The target was pyridoxamine 5'-phosphate oxidase from Alphaproteobacteria, a member of an enzyme family involved in vitamin B6 metabolism. The site addressed by the binder comprised several strands, the loops around them and parts of neighbouring helices, and presented both hydrophobic and charged side chains.

Target sequence, possibly a single domain of the enzyme: MTEEELHATIRELLAGQKDMTIATIRPDGFPQATVVSYVNEDSDIYFGCGDHSQKAENIARDDRVSCTITAPYTDWNEIRGLSLGGHAARITQPDELQRIEQLFITKFPQVMDYAIGPPEGVAFIRVRPKVVSVLDYTKGFGHSELVYL

Starting sequence of the 65-residue minibinder: MSRFFEGLSVREKIEFFAHFFGPDLFDPNDRERARKAVESFLRFFGLSEEEFSEEDYRFFLRVSR

Nothing was tested in an assay; all structures and all effects on binding were predicted by a model. The binder met the target through three helices and their adjoining loops. In each round, mutations were made in the current lead, initially the starting design, and the variant was compared with it. Mutated positions always belong to the binder.

## Round 1: positions 4 and 36

Phe4 to Thr with Lys36 to Leu was predicted to preserve affinity for the target. In the first helix, Phe4 had rested on target Gln110, whereas Thr only grazed target Tyr114. In the third, Leu lay against target His52 as Lys had, suggesting that this contact needed a hydrocarbon chain more than a charge. Neither mutation was carried forward.

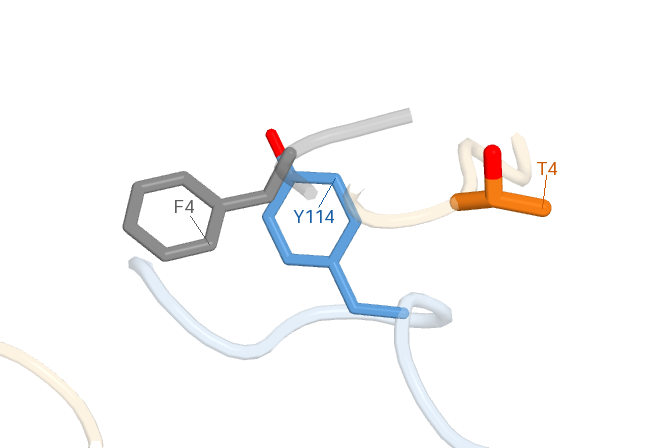
Phe4 to Thr near target Tyr114, with the old binder laid onto the new pose, the old side chain gray, the new one orange and target residues blue. These views use one predicted model apiece and draw its polar contacts as dashes; the description keeps to bonds found in a majority of the models.

## Round 2: positions 44 and 45

The predicted outcome of Phe44 to Leu and Phe45 to Lys was a loss of binding, and the pair was discarded. The variant could not be placed reliably on the target. Phe44, in the third helix, had covered target Tyr114, Pro119 and Val122, a patch that Leu might fill less well. Phe45 had no stable target contact, but a charge there could have disturbed the binder's own packing.

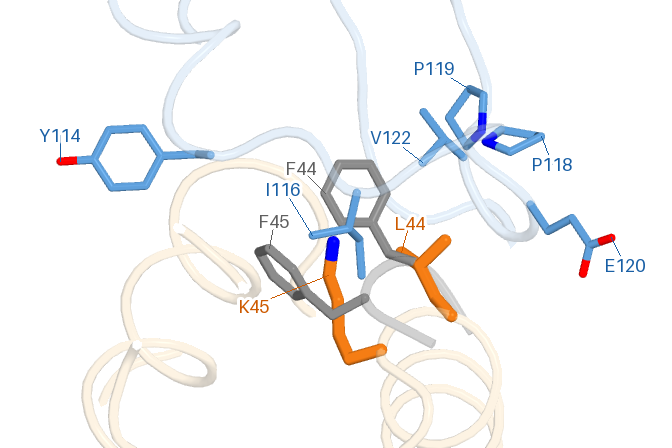
Phe44 to Leu and Phe45 to Lys, with target Tyr114, Pro119 and Val122.

## Round 3: position 16

Carrying Phe16 to Met, the binder was improved in predicted binding and became the current lead. Phe16, in the second helix, had packed against target Val111, yet Met made no persistent contact. Nearby, binder Phe20 gained a main-chain hydrogen bond with target Ser37, and the backbone of binder Phe21 exchanged a bond to target Gly50 for one to Lys55. The flexible Met may have let the helix settle differently.

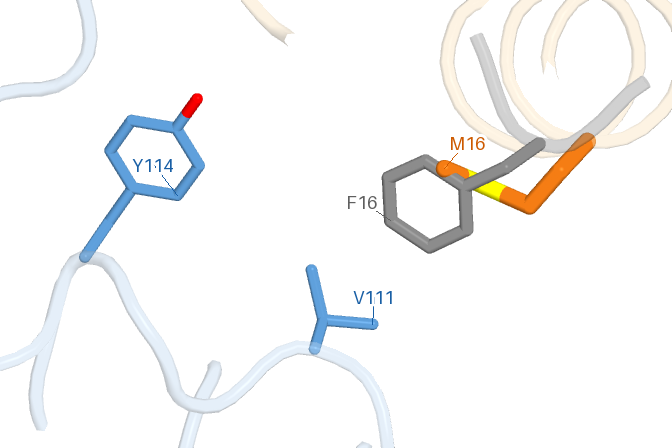
Phe16 to Met beside target Val111 and Tyr114.

## Round 4: positions 26 and 33

Introduced into this lead, Phe26 to Asp and Arg33 to Lys were a setback for modelled binding and were dropped. Phe26, in the loop after the second helix, had only brushed target Gln54. Arg33, in the third helix, had bonded to the backbone of target His52 and formed a salt bridge with Glu57. With no dependable pose for the variant, the contacts could not explain the loss.

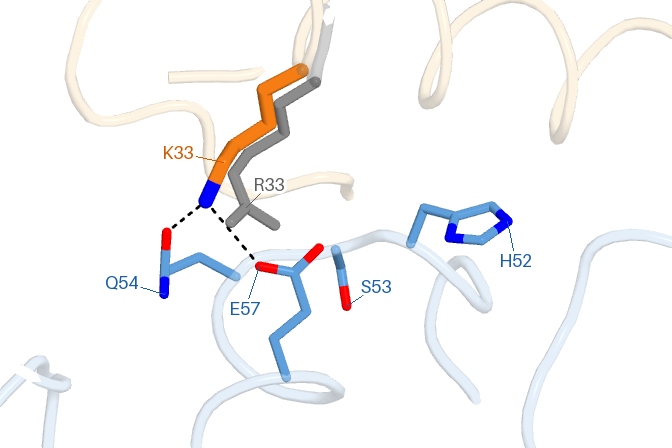
Arg33 to Lys near target His52, Gln54 and Glu57.

## Round 5: positions 20 and 24

Phe20 to His with Asp24 to Asn greatly weakened predicted binding, and the lead stood. No convincing complex emerged. Phe20 had nestled among target Ser37, Phe104, Phe108 and Val111, largely nonpolar surroundings ill suited to His. Asp24, in the loop, had hydrogen-bonded to target Gln32 and the backbone of Gln54 and Lys55; Asn would replace one acceptor oxygen with a donor. Either change could have been responsible.

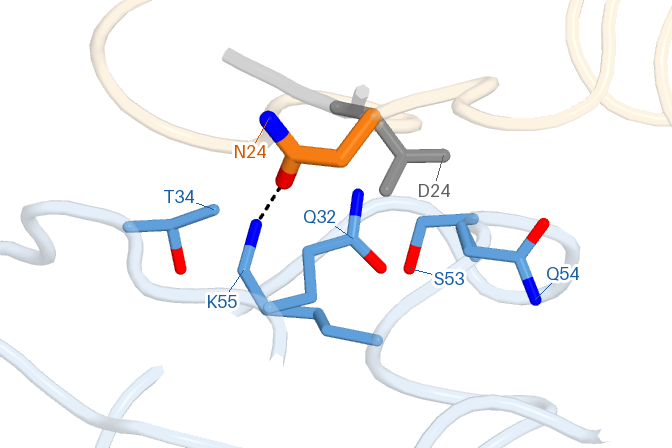
Asp24 to Asn with target Gln32, Ser53, Gln54 and Lys55.

## Round 6: positions 4 and 45

Phe4 to Tyr with Phe45 to Leu was predicted to reduce affinity sharply and was not kept. Phe4 had lain on target Gln110, Phe45 had scarcely reached target Tyr114, and the variant's position was uncertain. These modest contacts did not account for the result, although both variants lacking Phe45 had fared poorly, consistent with a role in the binder's fold.

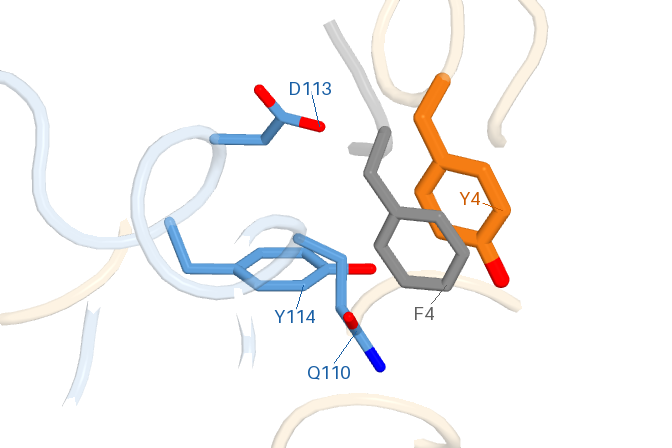
Phe4 to Tyr near target Gln110, Asp113 and Tyr114.

## Round 7: positions 24 and 25

The computed outcome of Asp24 to Asn and Leu25 to Val was a loss of binding, leaving the lead in place. Again no pose could be trusted. Besides the hydrogen bonds of Asp24, the pair put at risk the packing of Leu25 on target Gln32 and its backbone bond to target Arg26. Losing the carboxylate, or introducing the branched Val, might have distorted the loop.

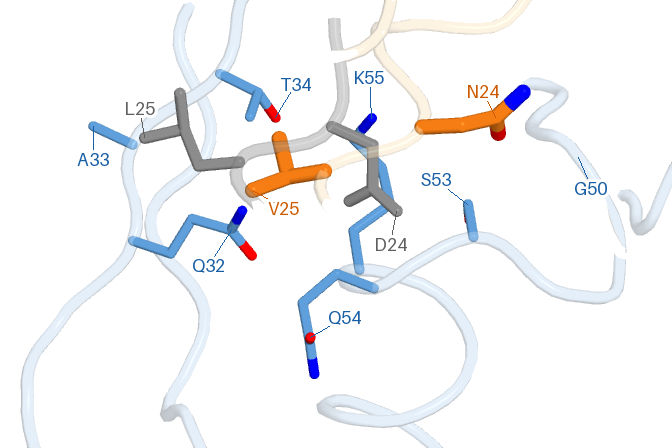
Asp24 to Asn and Leu25 to Val, with target Gln32, Gln54 and Lys55.

## Round 8: positions 21 and 24

Carrying Phe21 to Asp and Asp24 to Glu, the binder was severely impaired in predicted binding, and the variant was set aside. It lacked a well-defined pose. Phe21 had packed on target Gly48, Cys49 and Val122, where a carboxylate would probably be poorly solvated. Glu24 kept the charge, but its extra methylene may have misaligned the bonds to the target backbone.

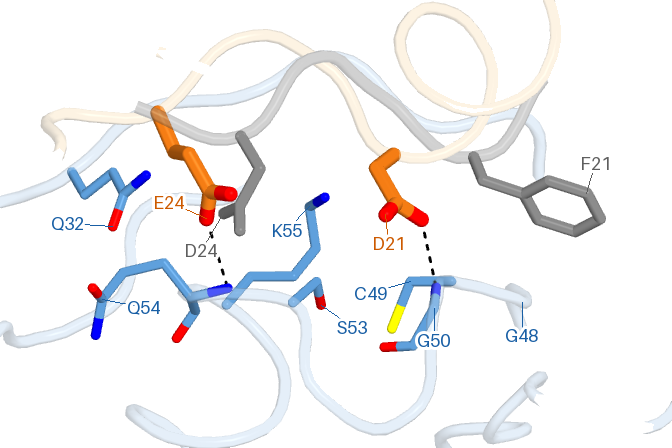
Phe21 to Asp and Asp24 to Glu, with target Gly48, Cys49, Gln54 and Lys55.

## Round 9: positions 17 and 33

Together, Phe17 to Trp and Arg33 to Lys were an improvement for predicted binding, and both entered the lead. Phe17, in the second helix, had hardly reached target Val122; the larger indole packed on both Val122 and Gly50, a plausible but unisolated source of the gain. Lys33 kept the salt bridge with target Glu57 but lost the bond to His52.

The loop also adjusted. Binder Pro23 met target Thr34, while binder Asp24 traded its packing on target Gln54 and its side-chain bonds to the backbone of Gln54 and Lys55 for a main-chain bond with Gln54.

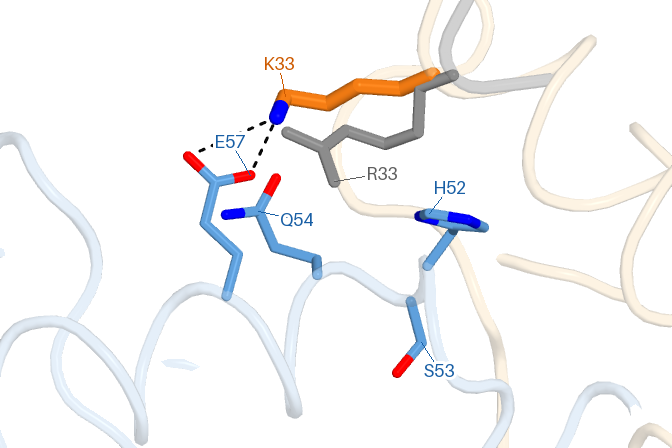
Arg33 to Lys alongside target His52, Gln54 and Glu57.

## Round 10: positions 36 and 40

The consequence of Lys36 to Asn and Ser40 to Asn was weakened binding in the model, so neither was retained. Lys36 had packed on target His52, and Ser40, one helical turn away, had hydrogen-bonded to target Asp51. Both Asn residues bonded to the backbone of Asp51 instead, and position 40 still touched target Gly121. These bonds apparently did not repay the contacts they replaced.

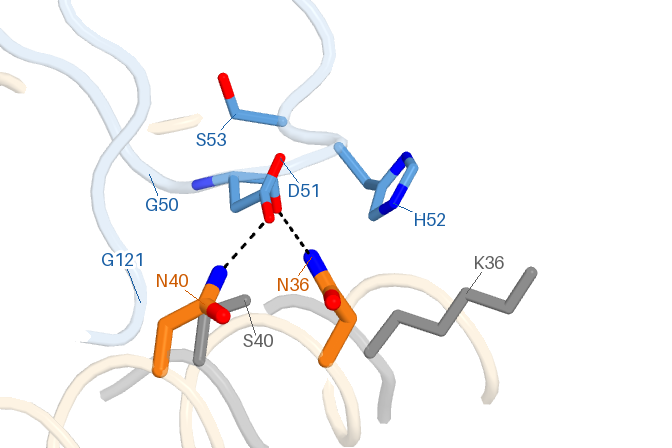
Lys36 to Asn and Ser40 to Asn, with target Asp51, His52 and Gly121.

## Round 11: positions 5 and 26

Phe5 to Leu with Phe26 to Ala was predicted to enhance affinity greatly, and this variant became the current lead. Leu5, in the first helix, kept the contact with target Val111 but gave up Tyr114. Phe26 had by then lain on target Arg26 and Gln32; Ala touched Arg26 and Gln54. Binder Ser2 gained a hydrogen bond to the backbone of target Gln110. Smaller side chains may have allowed closer seating, though their separate contributions were unknown.

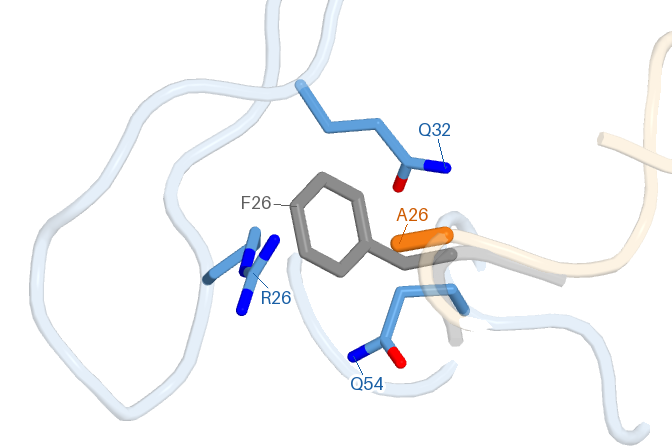
Phe26 to Ala with target Arg26, Gln32 and Gln54.

## Round 12: positions 22 and 40

The predicted outcome of Gly22 to Asp and Ser40 to Leu was a large loss of binding, and both were rejected. The model found no secure placement. Gly22, just after the second helix, had bonded through its backbone to target Lys55, and a side chain might have strained this turn. Leu40 could not hydrogen-bond to target Asp51 as Ser had, and might have crowded target Gly121.

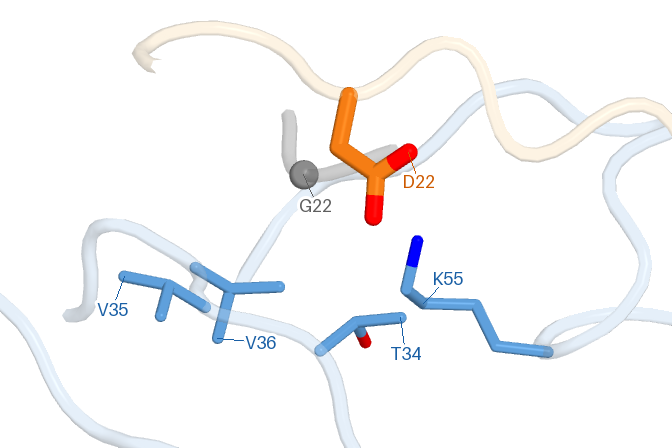
Gly22 to Asp near target Thr34, Val35, Val36 and Lys55.

## Round 13: position 21

Carrying Phe21 to Asp alone, the binder was severely impaired in computed binding, and the lead was unchanged. No reliable pose was obtained. This mutation therefore sufficed for a loss like that of round 8, probably because a short, charged side chain could not replace the ring against target Gly48, Cys49 and Val122.

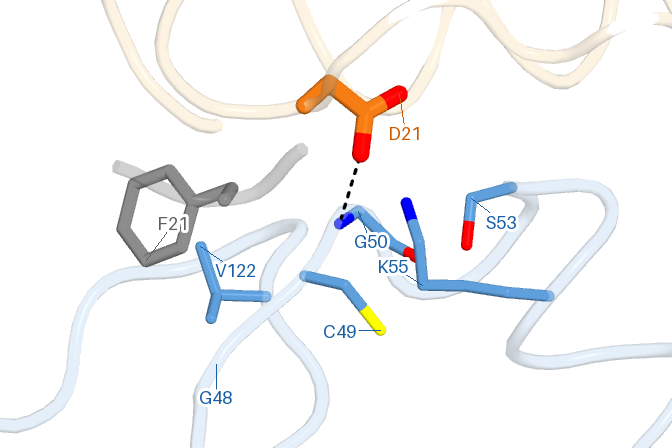
Phe21 to Asp with target Gly48, Cys49 and Val122.

## Round 14: positions 17 and 26

Trp17 to Ser and Ala26 to Tyr were a major setback for predicted binding and were not adopted. The complex was poorly defined. Ser was presumably too small to cover target Gly50 and Val122 as Trp had, while Tyr restored bulk where Ala had fitted against target Arg26 and Gln54.

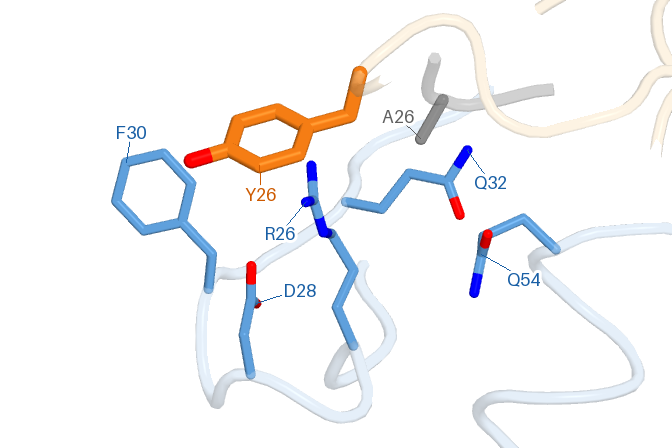
Ala26 to Tyr, with the variant laid onto the earlier design's pose, near target Arg26, Gln32 and Gln54.

## Round 15: positions 19 and 22

His19 to Trp with Gly22 to Leu greatly weakened modelled binding, and the lead remained. The variant had no credible pose. His19, in the second helix, had skimmed target Asp19 and the strand from Val35 to Ser37, perhaps leaving little room for Trp. As in round 12, replacing Gly22 may have disrupted the turn that bonded to target Lys55.

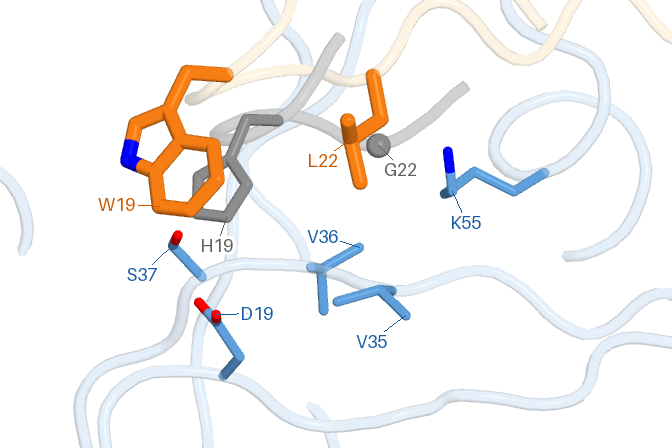
His19 to Trp and Gly22 to Leu, with target Asp19, Val35, Val36, Ser37 and Lys55.

## Round 16: position 4

Phe4 to Trp was predicted to preserve affinity, and the lead kept Phe. Trp rested on target Gln110 as Phe had, and binder Ser2 added a main-chain bond with target Val111 without evident benefit. Together with round 1, this suggested a permissive position and pointed tentatively to Phe45 to Leu as the trouble in round 6.

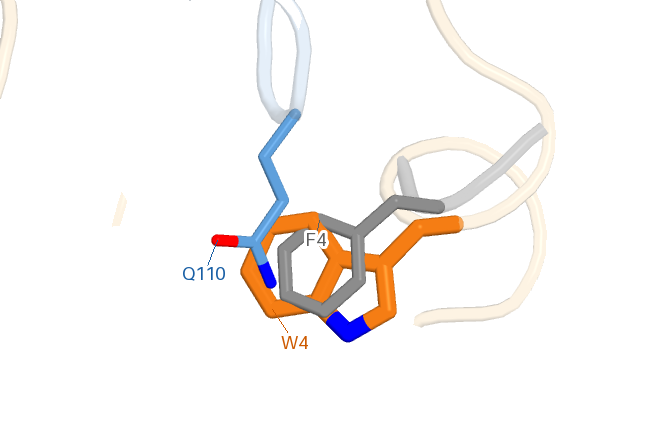
Phe4 to Trp against target Gln110.

## Round 17: positions 4 and 20

The expected outcome of Phe4 to Thr and Phe20 to Lys was a large loss of binding, and the pair was discarded. The variant could not be positioned with confidence. Since Thr4 had been tolerated in round 1, Lys20 was the likelier cause, bringing a charge to where the ring had met target Phe104, Phe108 and Val111.

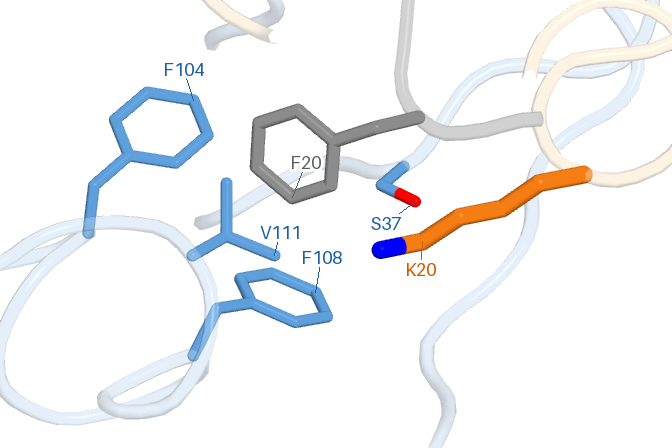
Phe20 to Lys, with the variant laid onto the earlier design's pose, among target Ser37, Phe104, Phe108 and Val111.

## Round 18: positions 2 and 33

Carrying Ser2 to Leu and Lys33 to Asn, the binder was greatly impaired in predicted binding, and neither mutation was kept. Leu2, near the amino terminus, packed on target Asp113 in place of the hydrogen bond to the Gln110 backbone. Lys33 had lain on target Gln54 and paired with Glu57; the short, neutral Asn only grazed them. Binder Ala26 also lost contact with target Arg26. Losing polar anchors at two separate points plausibly explained the decline.

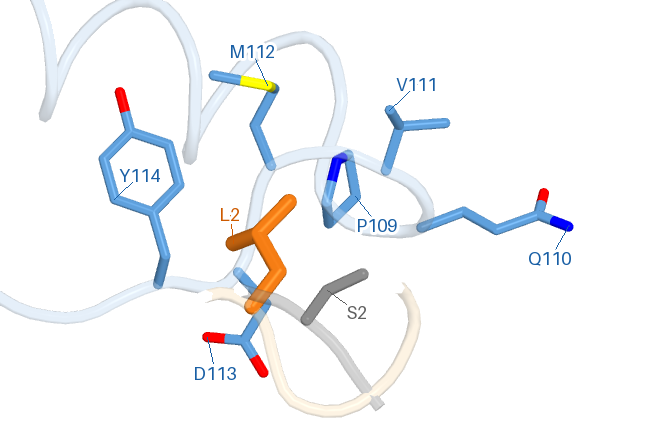
Ser2 to Leu near target Gln110 and Asp113.

## The final design and the target's preferences

The best design was the lead from round 11, carrying Phe5 to Leu, Phe16 to Met, Phe17 to Trp, Phe26 to Ala and Arg33 to Lys. Its predicted binding was far better than that of the start, and its interface was modelled with confidence. In this complex, binder Met16 did pack on target Val111.

Final sequence: MSRFLEGLSVREKIEMWAHFFGPDLADPNDREKARKAVESFLRFFGLSEEEFSEEDYRFFLRVSR

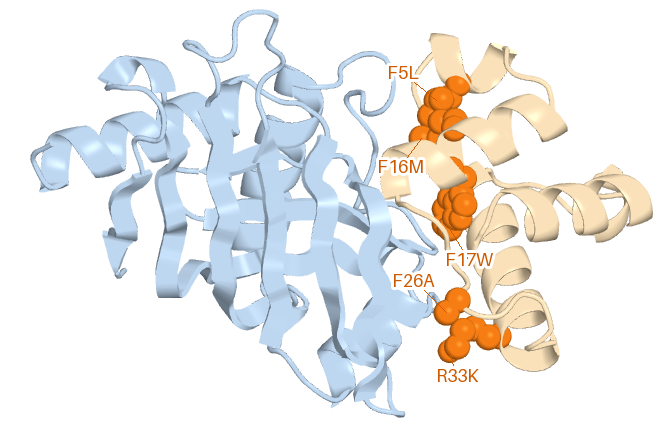
The whole final complex, with the target pale blue, the binder pale orange and side chains differing from the start as orange spheres.

The predictions favored large aromatic side chains at the centre of the interface: binder Phe21 on target Gly48, Cys49 and Val122, Phe20 among target Phe104, Phe108 and Val111, Trp17 on target Gly50 and Val122, and Phe44 on target Pro119 and Val122. Around them, the preferred binder had leaner hydrophobic residues at positions 5 and 16 and Ala at 26, while position 4 accepted varied sizes.

At the polar margin, the favored arrangement kept binder Gly22 and Asp24 in the loop against target Gln54 and Lys55, a long basic residue at 33 facing target Glu57, and a long or aliphatic side chain at 36 on target His52. Binder Ser2 bonded to the backbone of target Gln110, and binder Ser40 and Arg43 engaged target Asp51, although Arg43 was never varied.

The predictions argued against polar or charged replacements for the central aromatics, side chains at 22, larger residues at 40, and substitution of Asp24 or Phe45. Among these cautions, only that against Asp at 21 rested on an isolated mutation; the rest were inferred from pairs.